# A nanobody interface on a phage ABA sandwich domain

A tryptophan projects from a helix of the target, a bacterial phage ABA sandwich domain-containing protein, beside a loop bearing acidic side chains. This helix and loop form most of the site for the nanobody (VHH) variants ranked here. All structures and changes in binding are computed, and none has been checked by measurement.

Target sequence: MDWTPISETAIWEKILLAESRMNAEQSRLWEWIKILPSKWQQTPWGDEGGGFWVVGLIGDFVLWFNDVEDGFNISHYKIHGHIEEYWCNQDELEWAIQSILNAIQMGYAANKCGPPIAGEYAADT

Starting nanobody: QLQLVESGGGLVQAGGSMRLSCAASRNLWLSYSGWHRQAPGKQRELVAKVMAWMRYWADSVKGRFTISRDNTKNTVYLQMNSLKVEDTAVYYCAAMVPGHFQYYWGQGTQVTVSS

Numbering runs sequentially along each chain and follows no antibody scheme. Each round mutates the best design so far in or around its binding loops, CDR1 to CDR3.

## The Trp95 helix and the adjoining loop

Round 1 puts phenylalanine in place of Val50, a CDR2 residue that grazes target Trp95. Modelled in complex with the target, the variant is seemingly a much weaker binder. No reliable pose emerges, possibly because the ring crowds neighbouring binder residues that rest on Trp95.

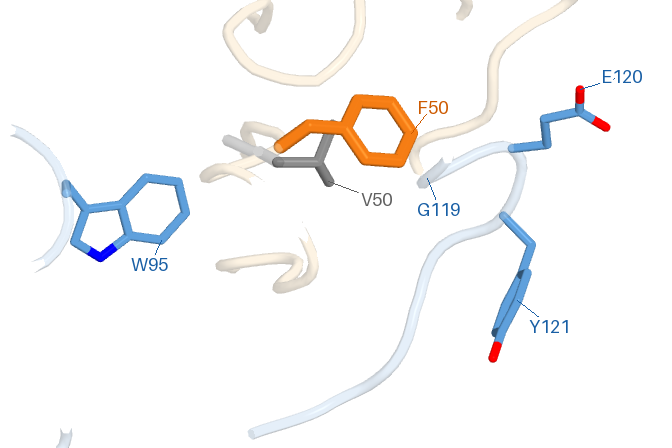
Phenylalanine (orange) in place of Val50 (gray), laid onto the earlier pose, with target Trp95 and Tyr121 (blue). The close-ups each come from a single predicted structure, whose polar contacts are dashed; the text follows the consensus of the predictions, so the two can differ.

Round 2 combines aspartate in place of Tyr32 with leucine in place of both Pro98 and Gln102. The original residues lie against target Trp95, Met106 and Trp87, respectively. The combination is predicted to reduce affinity sharply. Exchanging an aromatic partner of Trp95 for a charge may be costly, although the mutations cannot be judged separately.

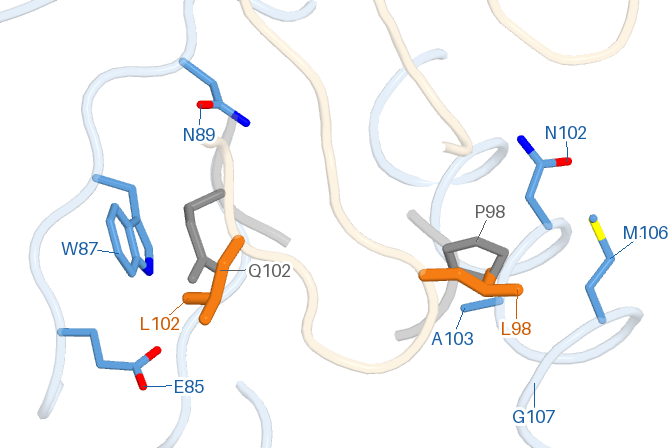
Leucines in place of Pro98 and Gln102, with target Trp87 and Met106.

Round 3 tests glycine in place of Tyr103, which in CDR3 rests on target Asn89 and hydrogen-bonds to Asp91. The computed effect on binding is severely detrimental, and the complex becomes uncertain. Glycine offers neither ring nor hydroxyl, so it probably forfeits these contacts while making CDR3 more flexible.

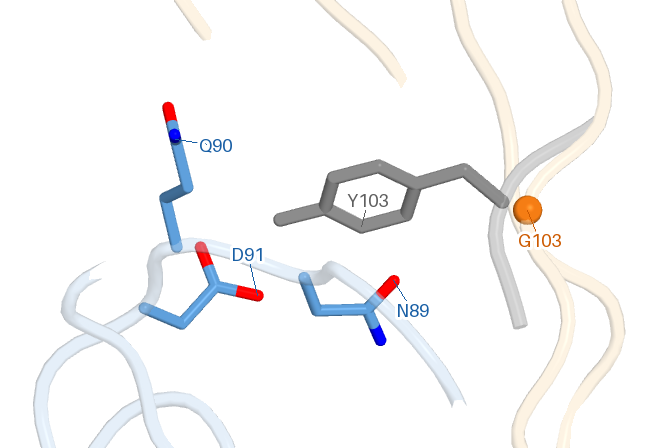
Glycine in place of Tyr103, laid onto the earlier pose, with target Asn89, Gln90 and Asp91.

Round 4 brings threonine in place of Val50, at the fringe of target Trp95, and valine in place of Phe101, which nestles among target Phe61, Ile74, Ser99, Ile100 and Ala103. Grafting the pair onto the best design so far greatly loosens its predicted grip. Valine may underfill this largely hydrophobic pocket, though the threonine could also contribute.

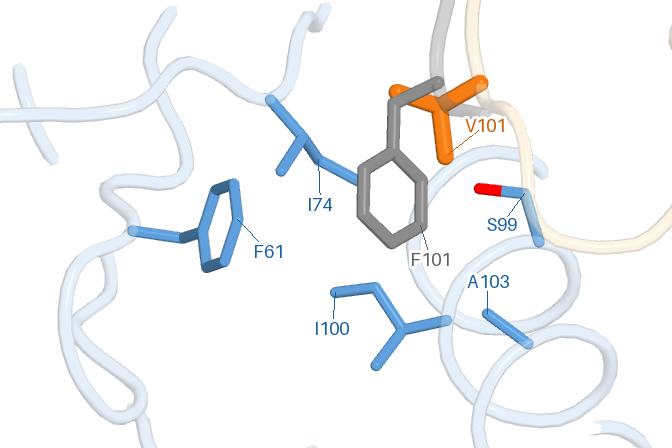
Valine in place of Phe101, with target Phe61, Ile74, Ser99, Ile100 and Ala103.

Round 5 puts arginine in place of Tyr32 and leucine in place of Gln102, residues that meet target Trp95 and Trp87, respectively. These mutations are expected to render the binder far less potent at binding. As in round 2, a charge may be a poor substitute for the tyrosine ring, but the leucine common to both rounds could equally be responsible.

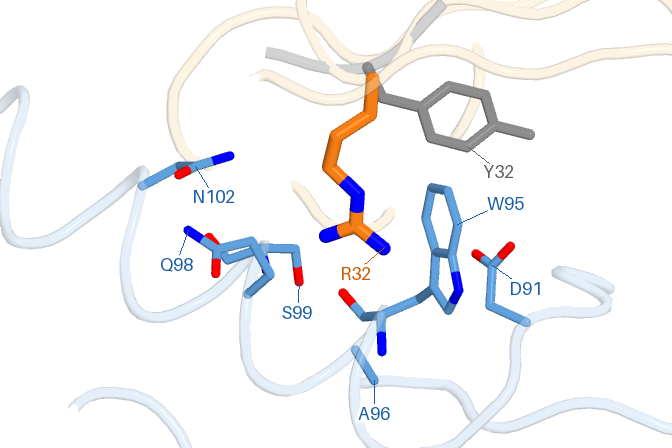
Arginine in place of Tyr32, laid onto the earlier pose, with target Asp91 and Trp95.

Round 6 introduces aspartate in place of Trp29, isoleucine in place of Arg55 and arginine in place of Tyr103. Trp29 covers target Met106, Arg55 brushes Trp95, and Tyr103 engages Asn89 and Asp91. The variant is predicted to be much less able to bind. The loss of aromatic surface against both helix and loop is a plausible cause.

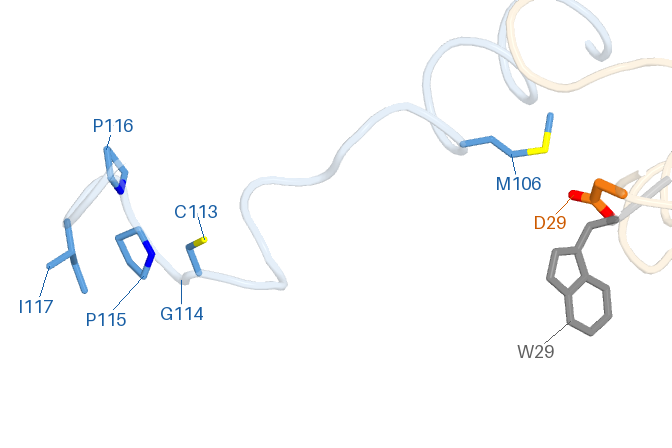
Aspartate in place of Trp29, with target Met106, Pro115 and Pro116.

Round 7 sets threonine in place of Ala52, next to target Gln98, and leucine in place of Met54, which lies across Glu94, Trp95 and Gln98. The modelled variant appears to be a far weaker binder. Branched side chains may fit this stretch of helix poorly, but either mutation could dominate.

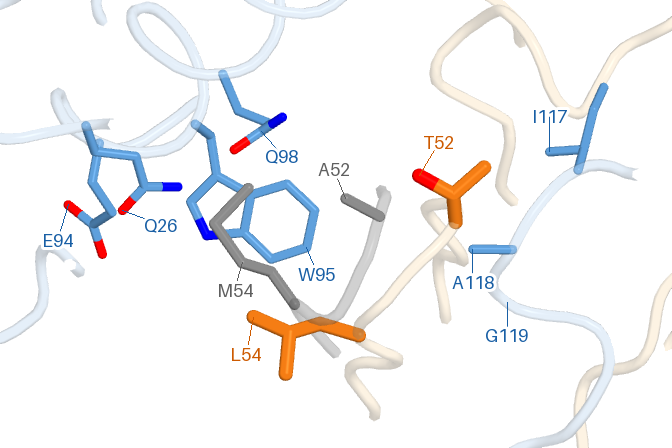
Threonine in place of Ala52 and leucine in place of Met54, laid onto the earlier pose, with target Glu94, Trp95 and Gln98.

Round 8 combines phenylalanine in place of Tyr56, serine in place of Pro98 and asparagine in place of Gly99. The proline presses on target Met106, while the tyrosine and glycine skim Trp95 and Ala103, respectively. Computed affinity falls steeply. Removing proline may cost both nonpolar contact and loop rigidity, although its share is unresolved.

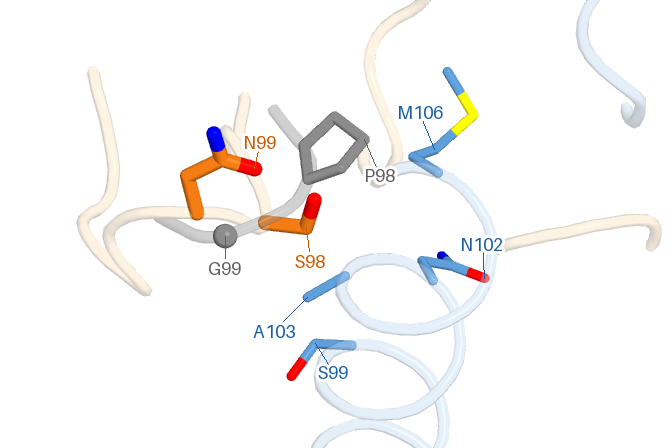
Serine in place of Pro98 and asparagine in place of Gly99, laid onto the earlier pose, with target Ala103 and Met106.

Round 9 pairs isoleucine in place of Val50, near target Trp95, with arginine in place of Tyr103, the partner of target Asn89 and Asp91. The predicted effect is strongly detrimental. Arginine could in principle pair with Asp91, so either charge cannot replace the tyrosine's fit or position 50 resists even modest enlargement.

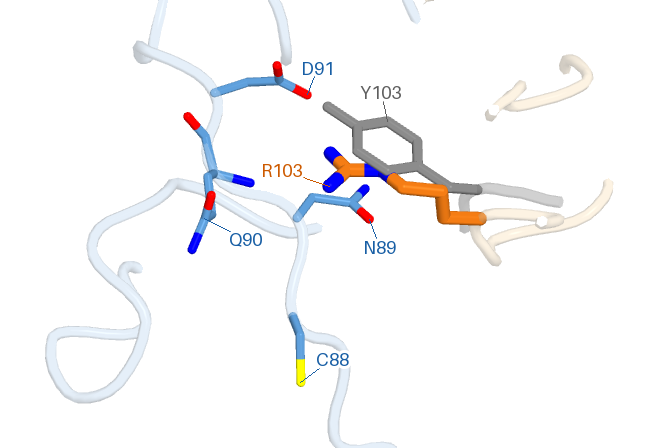
Arginine in place of Tyr103, laid onto the earlier pose, with target Asn89 and Asp91.

Round 10 puts tyrosine in place of both Arg55 and Met96. The arginine lightly touches target Trp95, and the methionine just reaches Asn89, Asp91 and Ser99. Adding these mutations greatly loosens the modelled grip, so the starting design remains the best so far. Such marginal contacts do not explain the loss.

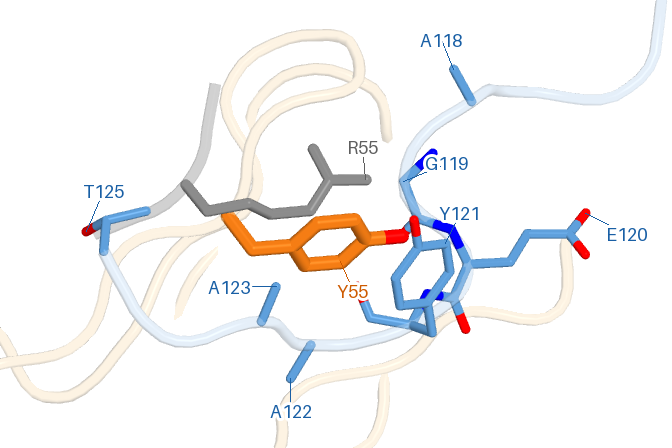
Tyrosine in place of Arg55, laid onto the earlier pose, with target Glu120 and Tyr121.

## The helix at Asn102 and Ala103

Round 11 tests tryptophan in place of Gly99, which scarcely reaches target Ala103. The mutation is predicted to render the binder more potent at binding, and it is carried forward. Trp99 lies against target Ala103 and Ile104 and hydrogen-bonds to the Ala103 backbone. The pose shifts: binder Met51 meets target Asn102, binder Ser31 trades packing on Asn102 for a backbone hydrogen bond, and binder Lys49 loses its salt bridge to Glu92. The indole probably helps by covering nonpolar surface beyond the reach of glycine.

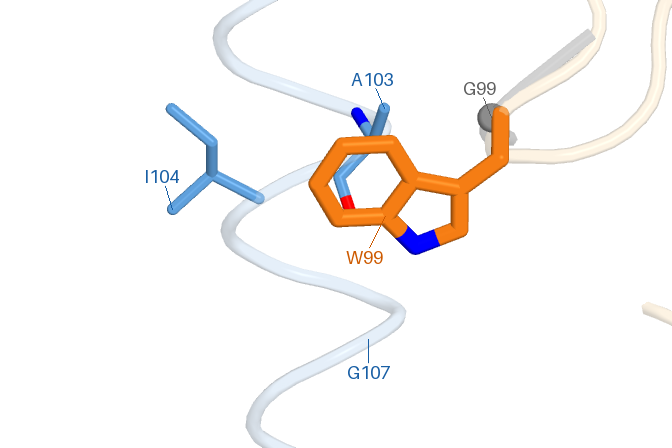
Tryptophan in place of Gly99, with target Ala103, Ile104 and Gly107.

Round 12 brings aspartate in place of Ser31, asparagine in place of Tyr56 and histidine in place of Gln102. Ser31 bonds through its backbone to target Asn102 and leans on Met106, Tyr56 grazes Trp95, and Gln102 rests on Trp87. The variant is expected to be better able to bind and becomes the best design so far.

Asp31 both packs against and hydrogen-bonds to target Asn102, His102 keeps the Trp87 contact, and Asn56 stays peripheral. Elsewhere in the binder, Lys49 regains target Glu92, Trp53 meets Gln98 and Tyr103 adds a backbone hydrogen bond to Asn89, while Met51 leaves Asn102. The richer polar network may explain the gain, which cannot be assigned to one mutation.

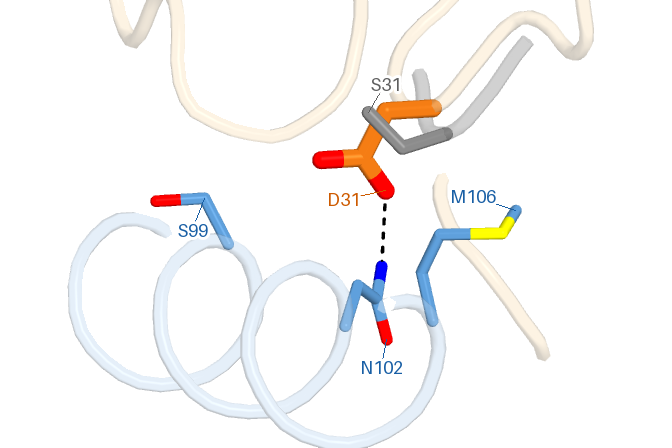
Aspartate in place of Ser31, with target Ser99, Asn102 and Met106.

## The acidic patch at Asp91 and Glu92

Round 13 puts isoleucine in place of Lys49, which forms salt bridges with target Asp91 and Glu92 and lies along Trp95. Modelled with the target, the variant is seemingly a much weaker binder, with no dependable pose. Isoleucine retains hydrocarbon but lacks lysine's reach and charge, probably leaving the acidic patch without a counterion.

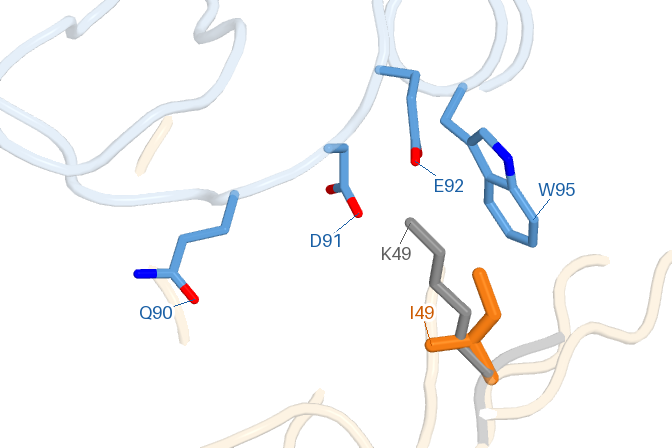
Isoleucine in place of Lys49, laid onto the earlier pose, with target Asp91, Glu92 and Trp95.

Round 14 combines serine in place of Asp31, arginine in place of Lys49 and aspartate in place of Tyr103. Asp31 bonds to target Asn102, Lys49 to Asp91 and Glu92, and Tyr103 to Asn89 and Asp91. The set is predicted to reduce affinity greatly. The new aspartate may repel Asp91, so the result does not show whether arginine alone could serve at position 49.

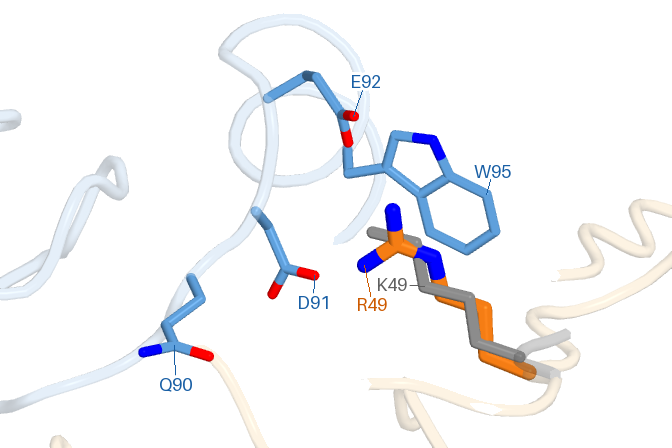
Arginine in place of Lys49, laid onto the earlier pose, with target Asp91, Glu92 and Trp95.

## Gln98 and the surroundings of Trp95

Round 15 sets arginine in place of Asp31, the hydrogen-bond partner of target Asn102, and glutamine in place of Ala52, now only brushing Gln98 and Asn102. The computed effect on binding is highly detrimental. Long, flexible side chains converging near Asn102 may disturb its hydrogen bonding, though neither is tested alone.

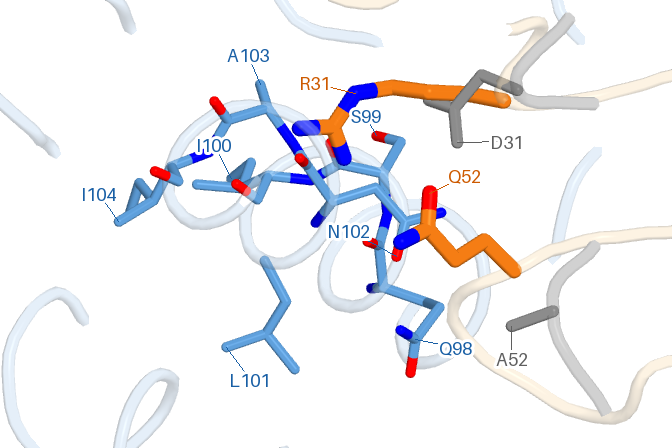
Arginine in place of Asp31 and glutamine in place of Ala52, laid onto the earlier pose, with target Gln98 and Asn102.

Round 16 pairs glycine in place of Leu30, which has no persistent target contact, with histidine in place of Ala52, at the edge of target Gln98 and Asn102. Grafting both onto the best design so far improves its predicted grip, and both are kept. His52 rests on Gln98 and hydrogen-bonds to Asn102, while binder Met51 and Trp99 lose their packing on target Ser99 and Ile104, respectively. The compact polar ring plausibly suits these amides, although Gly30 may contribute through the shape of CDR1.

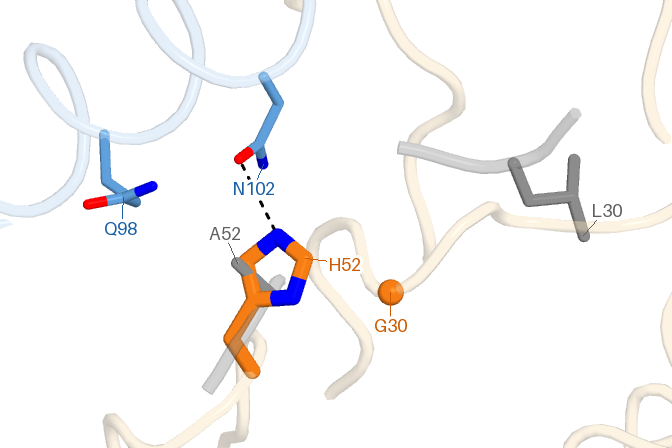
Histidine in place of Ala52 and glycine in place of Leu30, with target Gln98 and Asn102.

Round 17 introduces phenylalanine in place of Tyr32, serine in place of Arg55 and asparagine in place of Tyr103. Tyr32 abuts target Asp91 and Trp95, Arg55 skims Trp95, and Tyr103 now hydrogen-bonds to the Gln90 backbone as well as to Asn89 and Asp91. The mutations are expected to render the binder far less potent at binding. Asparagine is probably too short to stand in for Tyr103, though the other changes may matter too.

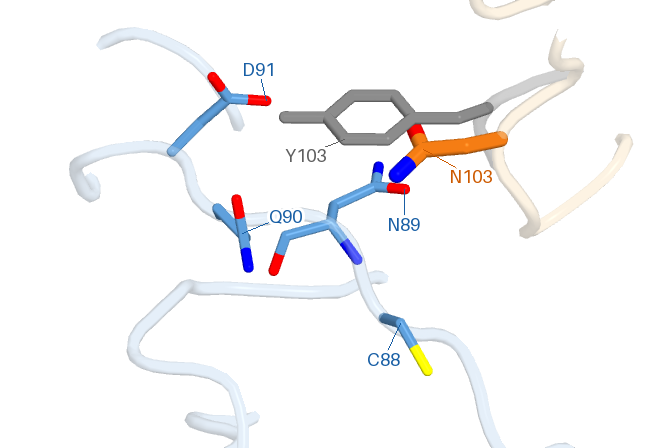
Asparagine in place of Tyr103, laid onto the earlier pose, with target Asn89, Gln90 and Asp91.

Round 18 tests glycine in place of Met54, which spans target Glu94, Trp95 and Gln98. The mutation is predicted to leave the binder much less able to bind, and it is not kept. Together with round 7, this suggests that methionine's long, unbranched chain fits the helix surface particularly well.

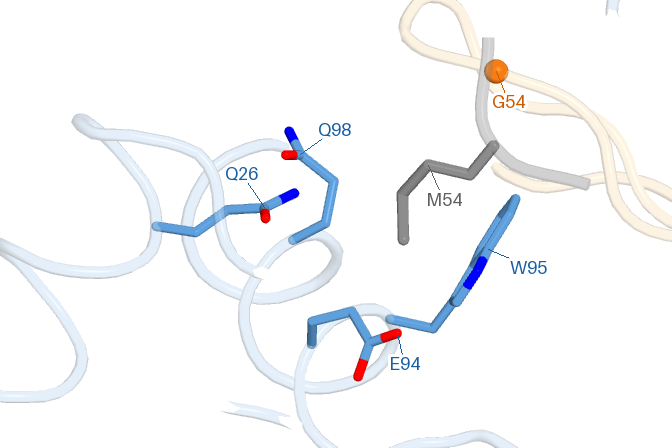
Glycine in place of Met54, with target Gln26, Glu94, Trp95 and Gln98.

## The interface as a whole

The best design overall comes from round 16 and is predicted to bind far better than the starting nanobody, through a confidently modelled interface. It differs from the start in carrying Gly30, Asp31, His52, Asn56, Trp99 and His102.

Final nanobody: QLQLVESGGGLVQAGGSMRLSCAASRNLWGDYSGWHRQAPGKQRELVAKVMHWMRNWADSVKGRFTISRDNTKNTVYLQMNSLKVEDTAVYYCAAMVPWHFHYYWGQGTQVTVSS

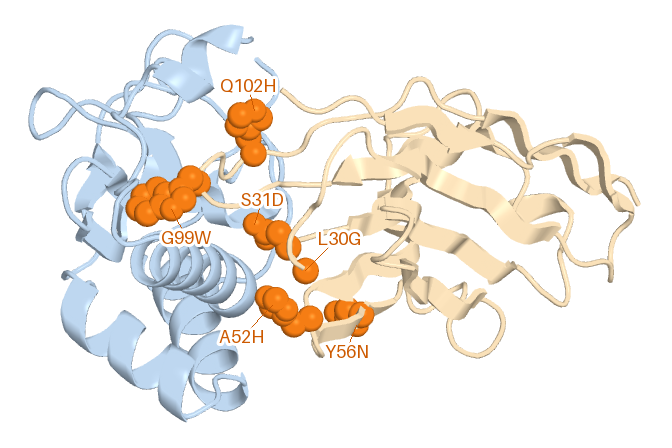
The whole final complex, with the target pale blue, the binder pale orange and the side chains that differ from the start as orange spheres.

The predictions favor a binder that surrounds target Trp95 with aromatic and flexible nonpolar side chains, here Tyr32, Met51 and Met54. At the target's acidic loop they favor a long cation at binder position 49 and a tyrosine at 103, which offers both packing and hydrogen bonding. Further along the helix they favor tryptophan at binder position 99, over target Ala103. Single mutations support these preferences at positions 49, 54, 99 and 103.

On less direct evidence, the predictions favor compact hydrogen-bonding residues at binder positions 31 and 52, facing target Asn102. The best design also keeps Phe101 in the pocket lined by target Phe61, Ile74 and Ile100, sets Trp29 and Pro98 against target Met106, and rests His102 on target Trp87.

The changes to avoid, by the same predictions, are stripping the side chain from Met54 or Tyr103, making Lys49 nonpolar, and putting a bulky ring at position 50 despite its slight contact. Charges at positions 29 and 32 and a smaller residue at 101 also warrant caution, although each appears only alongside other mutations.